Biochemist: A tryptophan near the target's C-terminus stands out at this site. The target is a bacterial cupin domain-containing protein: MSSEHFTGTAWTHEIVANDPAYPLLSGSVHFEPSSRTDWHSHPGGQIIIVTEGEGYYQEAGRDRRIIRRGDVIKSLPGVRHWHGASRDRAITFVHVVPNAEDGYLIWYEAVTDEQYFKG

The starting nanobody, also numbered sequentially rather than by an antibody scheme, is: QVQLQESGGGLVQAGGSLRLSCAASGSISSISTMGWYRQAPGKQRELVAAITSKGRADYANSVKGRFTISRDNAANTVYLQMNSLKPEDTAVYYCNVHDIPGAYDYEDYWGQGTQVTVSS

Predicted starting complex, target first:
């Protein structure tokens, strides 16, 4: 995963590569503690299924939410957000980006330490 | 593998206009996003505008209503029409292609940047 679009340490594992049988993108994503994405949006939307650990999810203009194993988050098309691990715990989640033909991803600015820790 | 050629930057008076263009050589996927980012001295690089291959555009709040992004898929070229320019728009503007040739095998390609300077 390119470091230009996240703070800290993250890695991914491919699940679905937008092939004709499965017209979506999906992968498993892991963040080390305090690691997170930049602000971004998915023109086609995004579903996040937390499989292990604890993290944060925040939409622009709303409060940061704690997310944990078993939680399902649905980001509507075009909603600006970020996600990552909590301060002290790693997180692993599966994400699904449907409607990939509408565009996969738009990146904005980094999530600052001030934004990340303010809660 | 993909190379980006930017043009259209320069010096302009406040209230003026500039049109940036950026042509991509090489092959990019149908789900790529093209866009423009800018970086002023001492600041983080920030999104100005992005556009998907289907024409869905998104803009930084600071430029909405003043800037228009467009894309010619046949020419792999992205344009930024910048109207009503302000001194705060002064920055180096970078063309970006965020390409996904395979799932989670995405690539960011960046132009060398073009200076836009808006005098008051």
């Amino acid at each position: 995963m390119s470091s230009e679009h996240f703070t800290g340490t993250a890695w991914t594992h491919e699940i679905v590569a937008n092939d004709p049988a499965y017209p979506l993108l999906s992968g498993s994503v892991h963040f080390e503690p305090s690691s997170r994405t930049d602000w971004h949006s998915h023109p086609g939307g995004q579903i996040i299924i937390v499989t292990e650990g604890e993290g944060y999810y925040q939409e622009a203009g709303r409060d940061r939410r704690i997310i944990r194993r078993g939680d399902v988050i649905k980001s509507l098309p075009g909603v600006r957000h970020w996600h990552g691990a909590s301060r002290d715990r790693a997180i692993t989640f599966v994400h699904v980006v449907p409607n990939a033909e509408d565009g996969y991803l738009i990146w904005y600015e980094a999530v600052t330490d001030e934004q990340y820790f303010k809660g | 593998q993909v190379q980006l050629q930017e043009s259209g930057g320069g010096l302009v008076q406040a209230g003026g206009s500039l049109r940036l263009s950026c042509a991509a050589s090489g092959s990019i996927s149908s789900i790529s996003t093209m866009g423009w980012y800018r970086q002023a001295p001492g600041k983080q690089r920030e999104l100005v505008a992005a556009i998907t291959s289907k024409g869905r555009a998104d803009y930084a709040n600071s430029v909405k209503g003043r800037f228009t992004i467009s894309r010619d898929n046949a020419a792999n070229t992205v344009y930024l029409q910048m109207n009503s320019l302000k001194p705060e728009d002064t920055a180096v503007y970078y063309c970006n292609v965020h390409d996904i040739p395979g799932a989670y095998d995405y690539e960011d390609y960046w132009g060398q940047g073009t200076q836009v300077t808006v005098s008051s």

Structural biologist: That is the target's W107, on a strand just beyond the acidic E101 and D102. Every structure and binding change here is a computed prediction, not an observation.

Biochemist: What do A50Y, T52S and Y106F do to the nanobody?

Structural biologist: In CDR2, A50 touches the target's I106, while T52 meets P43 and G103 and hydrogen-bonds to D102's backbone. Y106 in CDR3 grazes S2, H5 and W107. The design ranks worse and cannot be placed reliably. Tyrosine may be too bulky at 50.

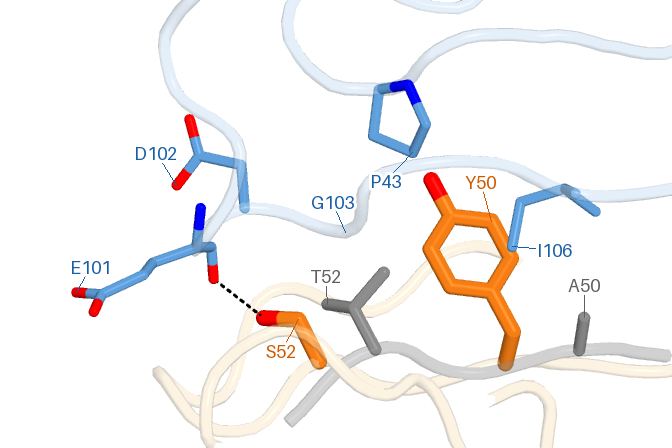
T52S and A50Y near the target's P43, D102 and I106, with old side chains gray, new ones orange and target residues blue. Only one of the repeated predictions is pictured each time, with dashes for its possible hydrogen bonds; the text follows the consensus of the predictions, so the two can differ.

Biochemist: And I31L, K54L, Y104E and D108Y?

Structural biologist: I31 in CDR1 touches the target's A100 and E101, and K54 forms a salt bridge with D102. The nanobody's Y104 and D108 hydrogen-bond to H95 and H5, respectively. The set is predicted to be harmful, leaving the pose uncertain. Perhaps it loses the salt bridge and brings glutamate too near the target's E14.

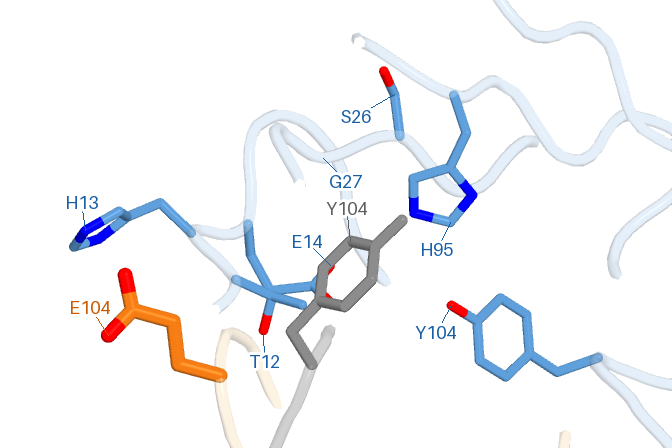
Y104E near the target's E14 and H95.

Biochemist: What about I31A, A50F and D108T?

Structural biologist: These residues contact the target's A100 and E101, I106, and H5, respectively. Binding is far less likely, by the model, and no dependable complex emerges. Again, a ring at 50 might crowd I106.

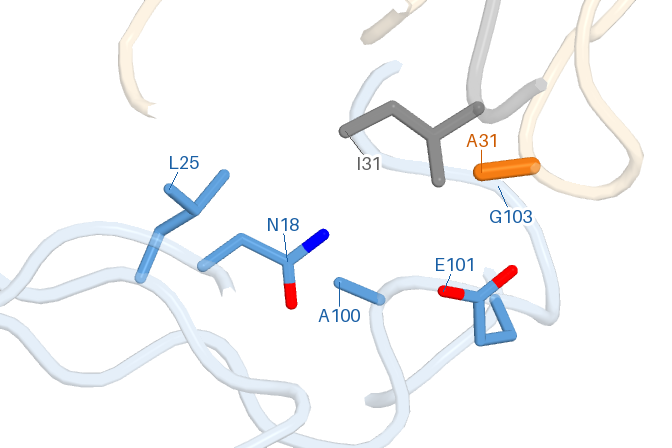
I31A near the target's A100 and E101.

Biochemist: S30D, T33D, D58E and Y106G?

Structural biologist: S30 hydrogen-bonds to the target's E101, and T33 to L105's backbone. D58 pairs with R80 and hydrogen-bonds to Y108; Y106 skims W107. This ranks far worse, with no trustworthy pose. The new aspartates may be repelled by the acidic patch.

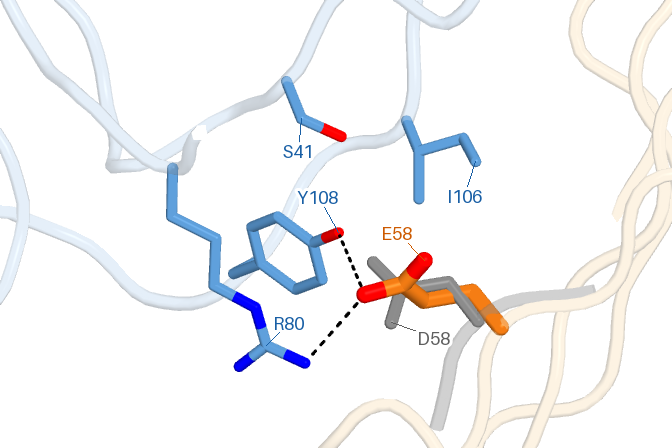
D58E near the target's R80 and Y108.

Biochemist: H98F alone?

Structural biologist: H98 in CDR3 rests against the target's W107. The substitution is predicted to be helpful and enters the working design. Phenylalanine reaches the target's Y104 and L105 too, probably suiting that hydrophobic surface better. I31 also gains a backbone hydrogen bond with the target's Y104.

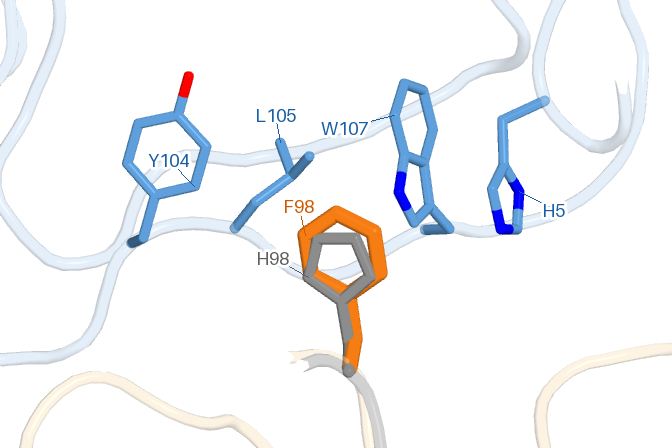
H98F near the target's Y104, L105 and W107.

Biochemist: On that background, I31V, R56V and F98K?

Structural biologist: I31 holds that bond and touches A100, R56 lies against the target's P43, and F98 covers the hydrophobic patch. They are predicted to impair binding severely, and the placement is unreliable. Burying lysine's charge there could be costly.

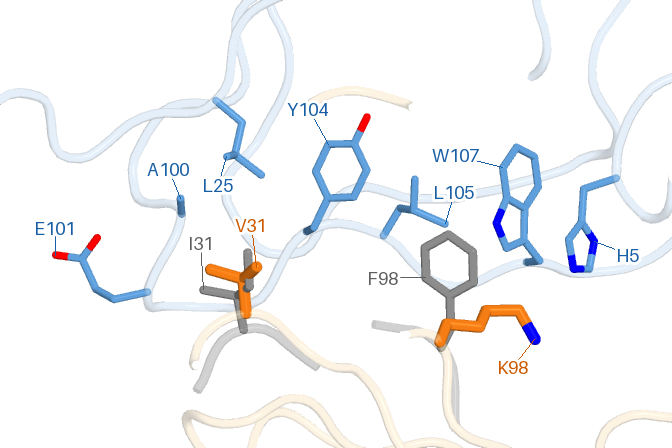
I31V and F98K near the target's A100, Y104 and W107.

Biochemist: S30K, I31V, T52R and F98L?

Structural biologist: S30 now just brushes the target's E101, I31 meets A100 and Y104, T52 bonds to D102's backbone, and F98 contacts W107. The design ranks much worse, without a credible pose. Arginine may not fit threonine's space, though any of the four could contribute.

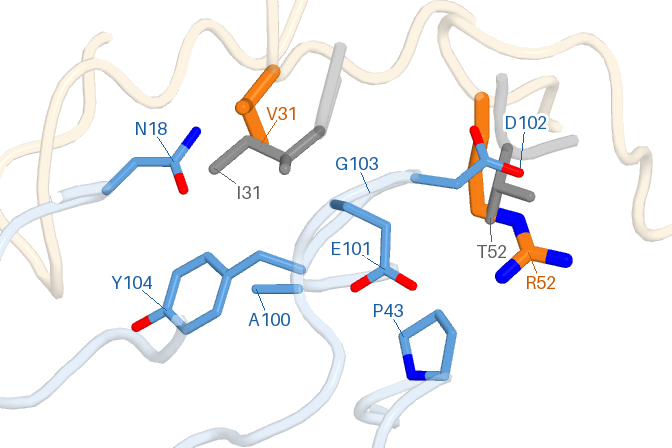
T52R and I31V near the target's P43, A100 and D102.

Biochemist: How about S30R, D58Y and A103K?

Structural biologist: S30 skims the target's E101, D58 holds R80 and Y108, and A103 touches E14 and A17. Binding becomes less likely, by the model. R30 gains a salt bridge with E101, but Y58 trades its polar bonds for contact with P43 and I106, and K103 scarcely reaches the target. I31's backbone bond also goes. Those losses probably outweigh the gain.

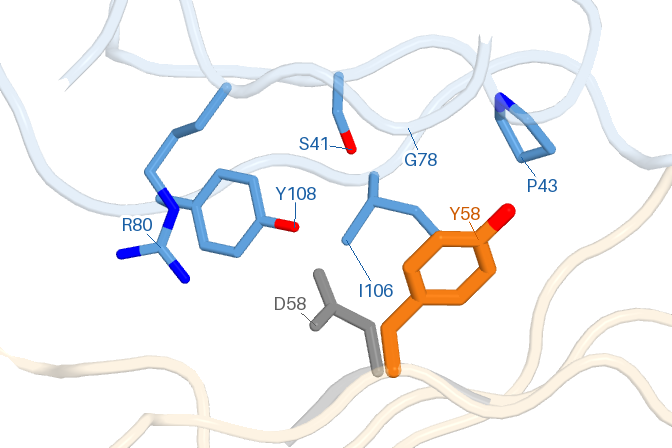
D58Y near the target's P43, R80, I106 and Y108.

Biochemist: T33W by itself?

Structural biologist: T33 hydrogen-bonds to the backbone of the target's L105. The substitution is predicted to be very harmful, and the model cannot settle on a pose. Tryptophan is probably too large so close to the target's main chain.

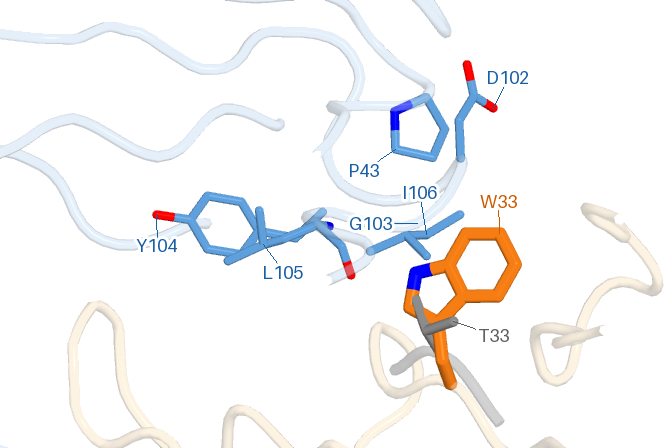
T33W near the target's G103, L105 and I106.

Biochemist: I31Y, R56Y and F98N?

Structural biologist: I31 contacts the target's A100 and Y104, R56 meets P43, and F98 spans Y104, L105 and W107. Together they are predicted to be harmless but no help, so the working design stays. Y31 hydrogen-bonds to N18 and Y56 adds I106, while N98 keeps only glancing contacts. Gains and losses may cancel.

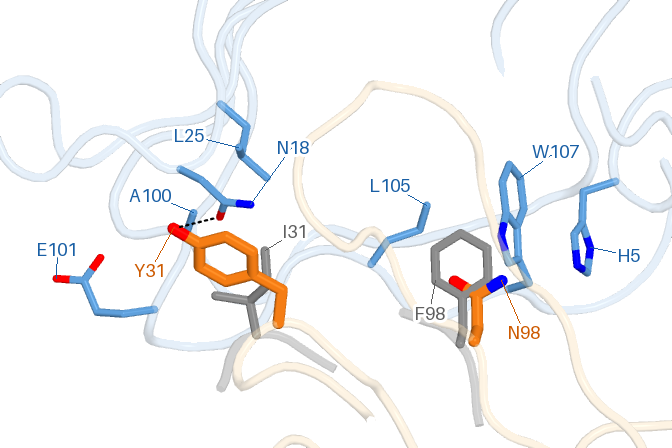
I31Y and F98N near the target's N18, A100 and W107.

Biochemist: S30I, I31L and R56I?

Structural biologist: S30 grazes the target's E101, I31 meets A100 and Y104, and R56 touches P43. These are predicted to improve binding, and all are kept. I30 settles against E101, L31 adds N18 and E101 while retaining the backbone bond, and I56 adds D102. Aliphatic side chains seem to fit well around this acidic stretch, though none earns separate credit.

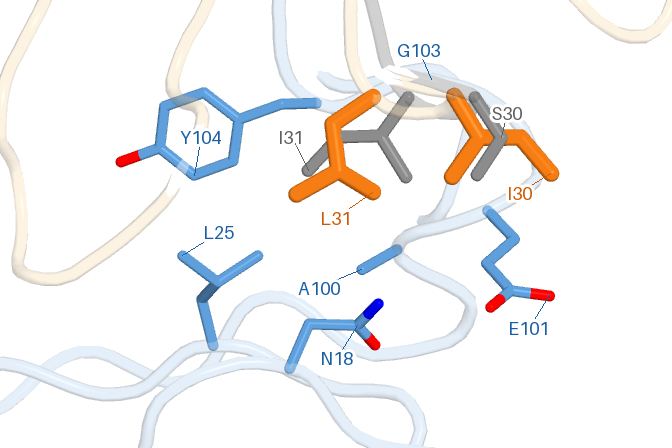
I31L and S30I near the target's N18, A100 and E101.

Biochemist: T33V, T52S, F98N and I100T?

Structural biologist: T33 and T52 bond to the target's backbone at L105 and D102. F98 touches its Y104 and W107, and I100 its L25 and Y104. This ranks better and becomes the working design. V33 exchanges the hydrogen bond for contact with G103 and I106, which framework L47 now reaches too. S52 keeps its bond, while N98 and T100 touch less. Closer packing around I106 may help, but the contacts explain this only partly.

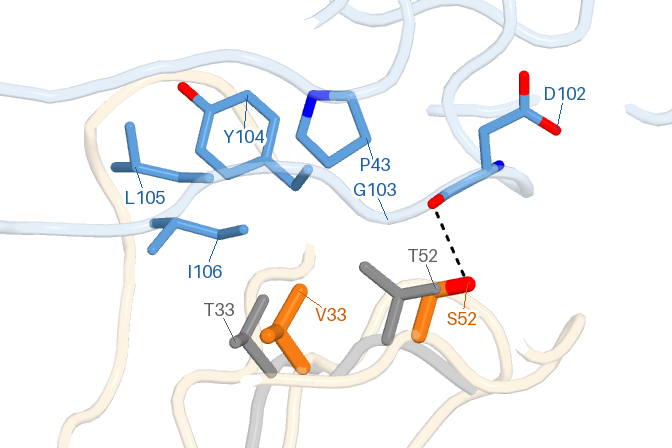
T52S and T33V near the target's D102, G103 and I106.

Biochemist: K54R, A103V and Y104T?

Structural biologist: K54 pairs with the target's D102, A103 brushes L25, and the nanobody's Y104 touches T12 and H95. The design is more likely to bind, by the model, so all three carry forward. R54 bridges both E101 and D102, V103 meets E14, T104 meets G27, and Y106 now lies against L105. Arginine's broad charged group plausibly suits the neighboring acids.

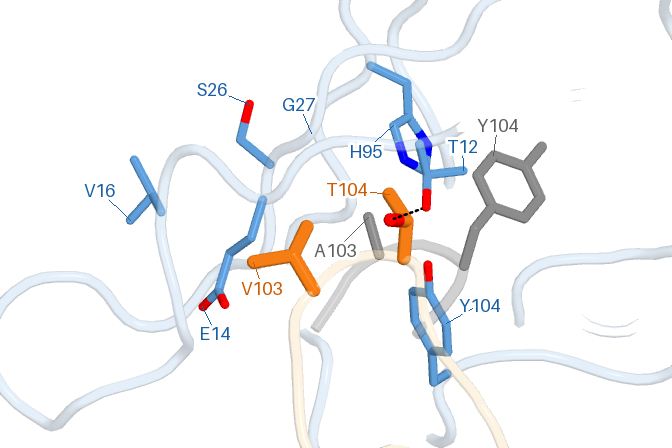
Y104T and A103V near the target's E14, G27 and H95.

Biochemist: S53I, G102S and Y106I?

Structural biologist: S53 skims the target's E101, and G102 its E14 and L25. Y106 contacts S2, H5, L105 and W107. The combination is predicted to impair binding. I53 and S102 remain peripheral, and I106 in the nanobody keeps only L105. Losing the ring's reach likely matters.

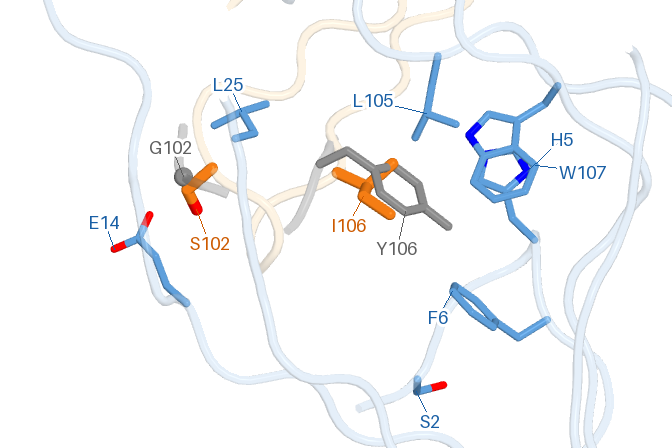
Y106I and G102S near the target's H5, E14, L105 and W107.

Biochemist: V33Y, R54Y and V103Q?

Structural biologist: V33 touches the target's G103 and I106, R54 bridges E101 and D102, and V103 meets E14. The result ranks far worse, its pose undetermined. Another large ring at 33 and the lost charge at 54 are plausible causes.

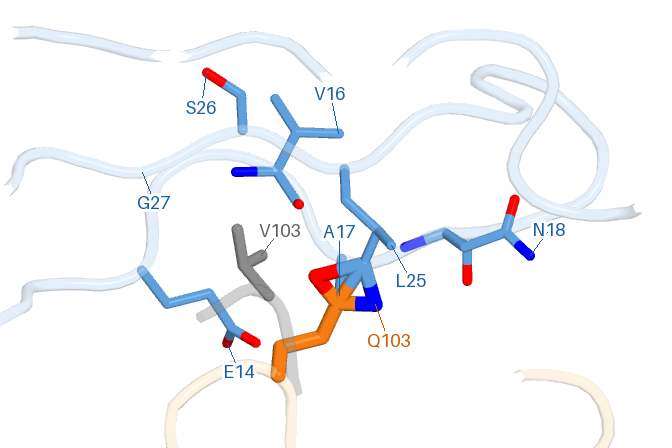
V103Q near the target's E14, A17 and L25.

Biochemist: I30R, N98F, T100I and V103I?

Structural biologist: I30 touches the target's E101, N98 grazes L105 and W107, T100 meets its Y104, and V103 its E14. The set is predicted to be harmful. Yet R30 gains a salt bridge, F98 recovers the hydrophobic patch, I100 keeps its contact, and I103 reaches widely, including L25 and H95. Y106 loses L105 and W107, so the larger residues may displace it, but the contacts give no clear explanation.

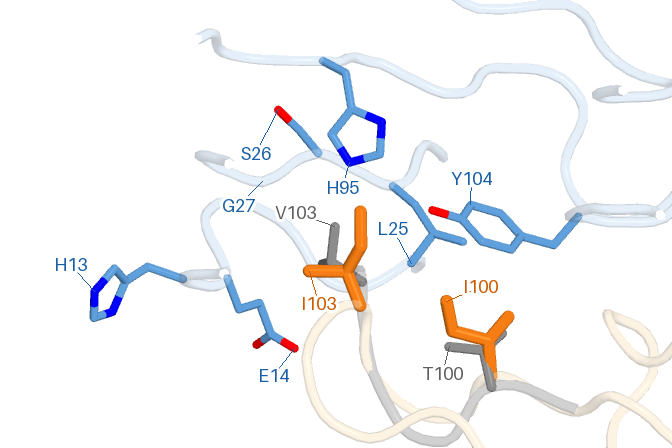
V103I and T100I near the target's E14, L25, H95 and Y104.

Biochemist: Which design comes out best overall?

Structural biologist: The working design, carrying S30I, I31L, T33V, T52S, K54R, R56I, H98N, I100T, A103V and Y104T. It ranks far better than the start, with a confidently predicted interface: QVQLQESGGGLVQAGGSLRLSCAASGSISILSVMGWYRQAPGKQRELVAAISSRGIADYANSVKGRFTISRDNAANTVYLQMNSLKPEDTAVYYCNVNDTPGVTDYEDYWGQGTQVTVSS

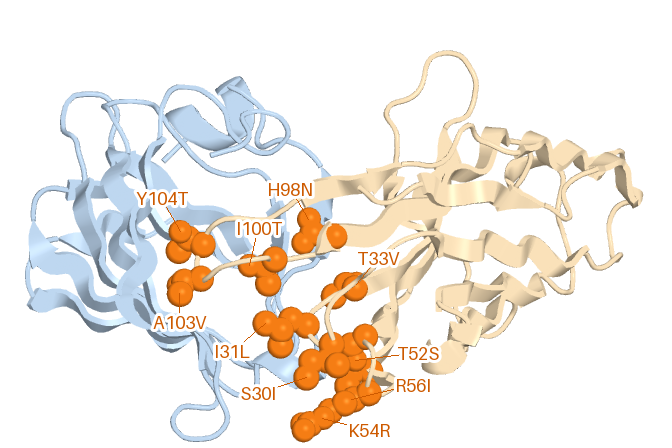
The final complex, with the target pale blue, the nanobody pale orange and side chains that differ from the start as orange spheres.

Biochemist: So what does this target want?

Structural biologist: Around the target's E101 and D102, the predictions favor arginine at nanobody position 54, aliphatic residues at 30, 31 and 56, and a small hydroxyl residue at 52. Against its I106, they favor compact residues at 33 and 50. D58 pairs with the target's R80, and an aromatic at 106 covers L105 and W107. Unchanged Y37, Y59 and W110 hydrogen-bond to W107, R80 and E4. Phenylalanine helps at 98 in isolation, but the best design has asparagine there, with modest side chains at 100, 103 and 104.

The predictions argue against bulk at 33, most directly. From combined substitutions, they also disfavor rings at 50, acids facing the acidic patch, and losing the salt bridges at 54 or 58. Extra contacts alone do not guarantee better predicted binding.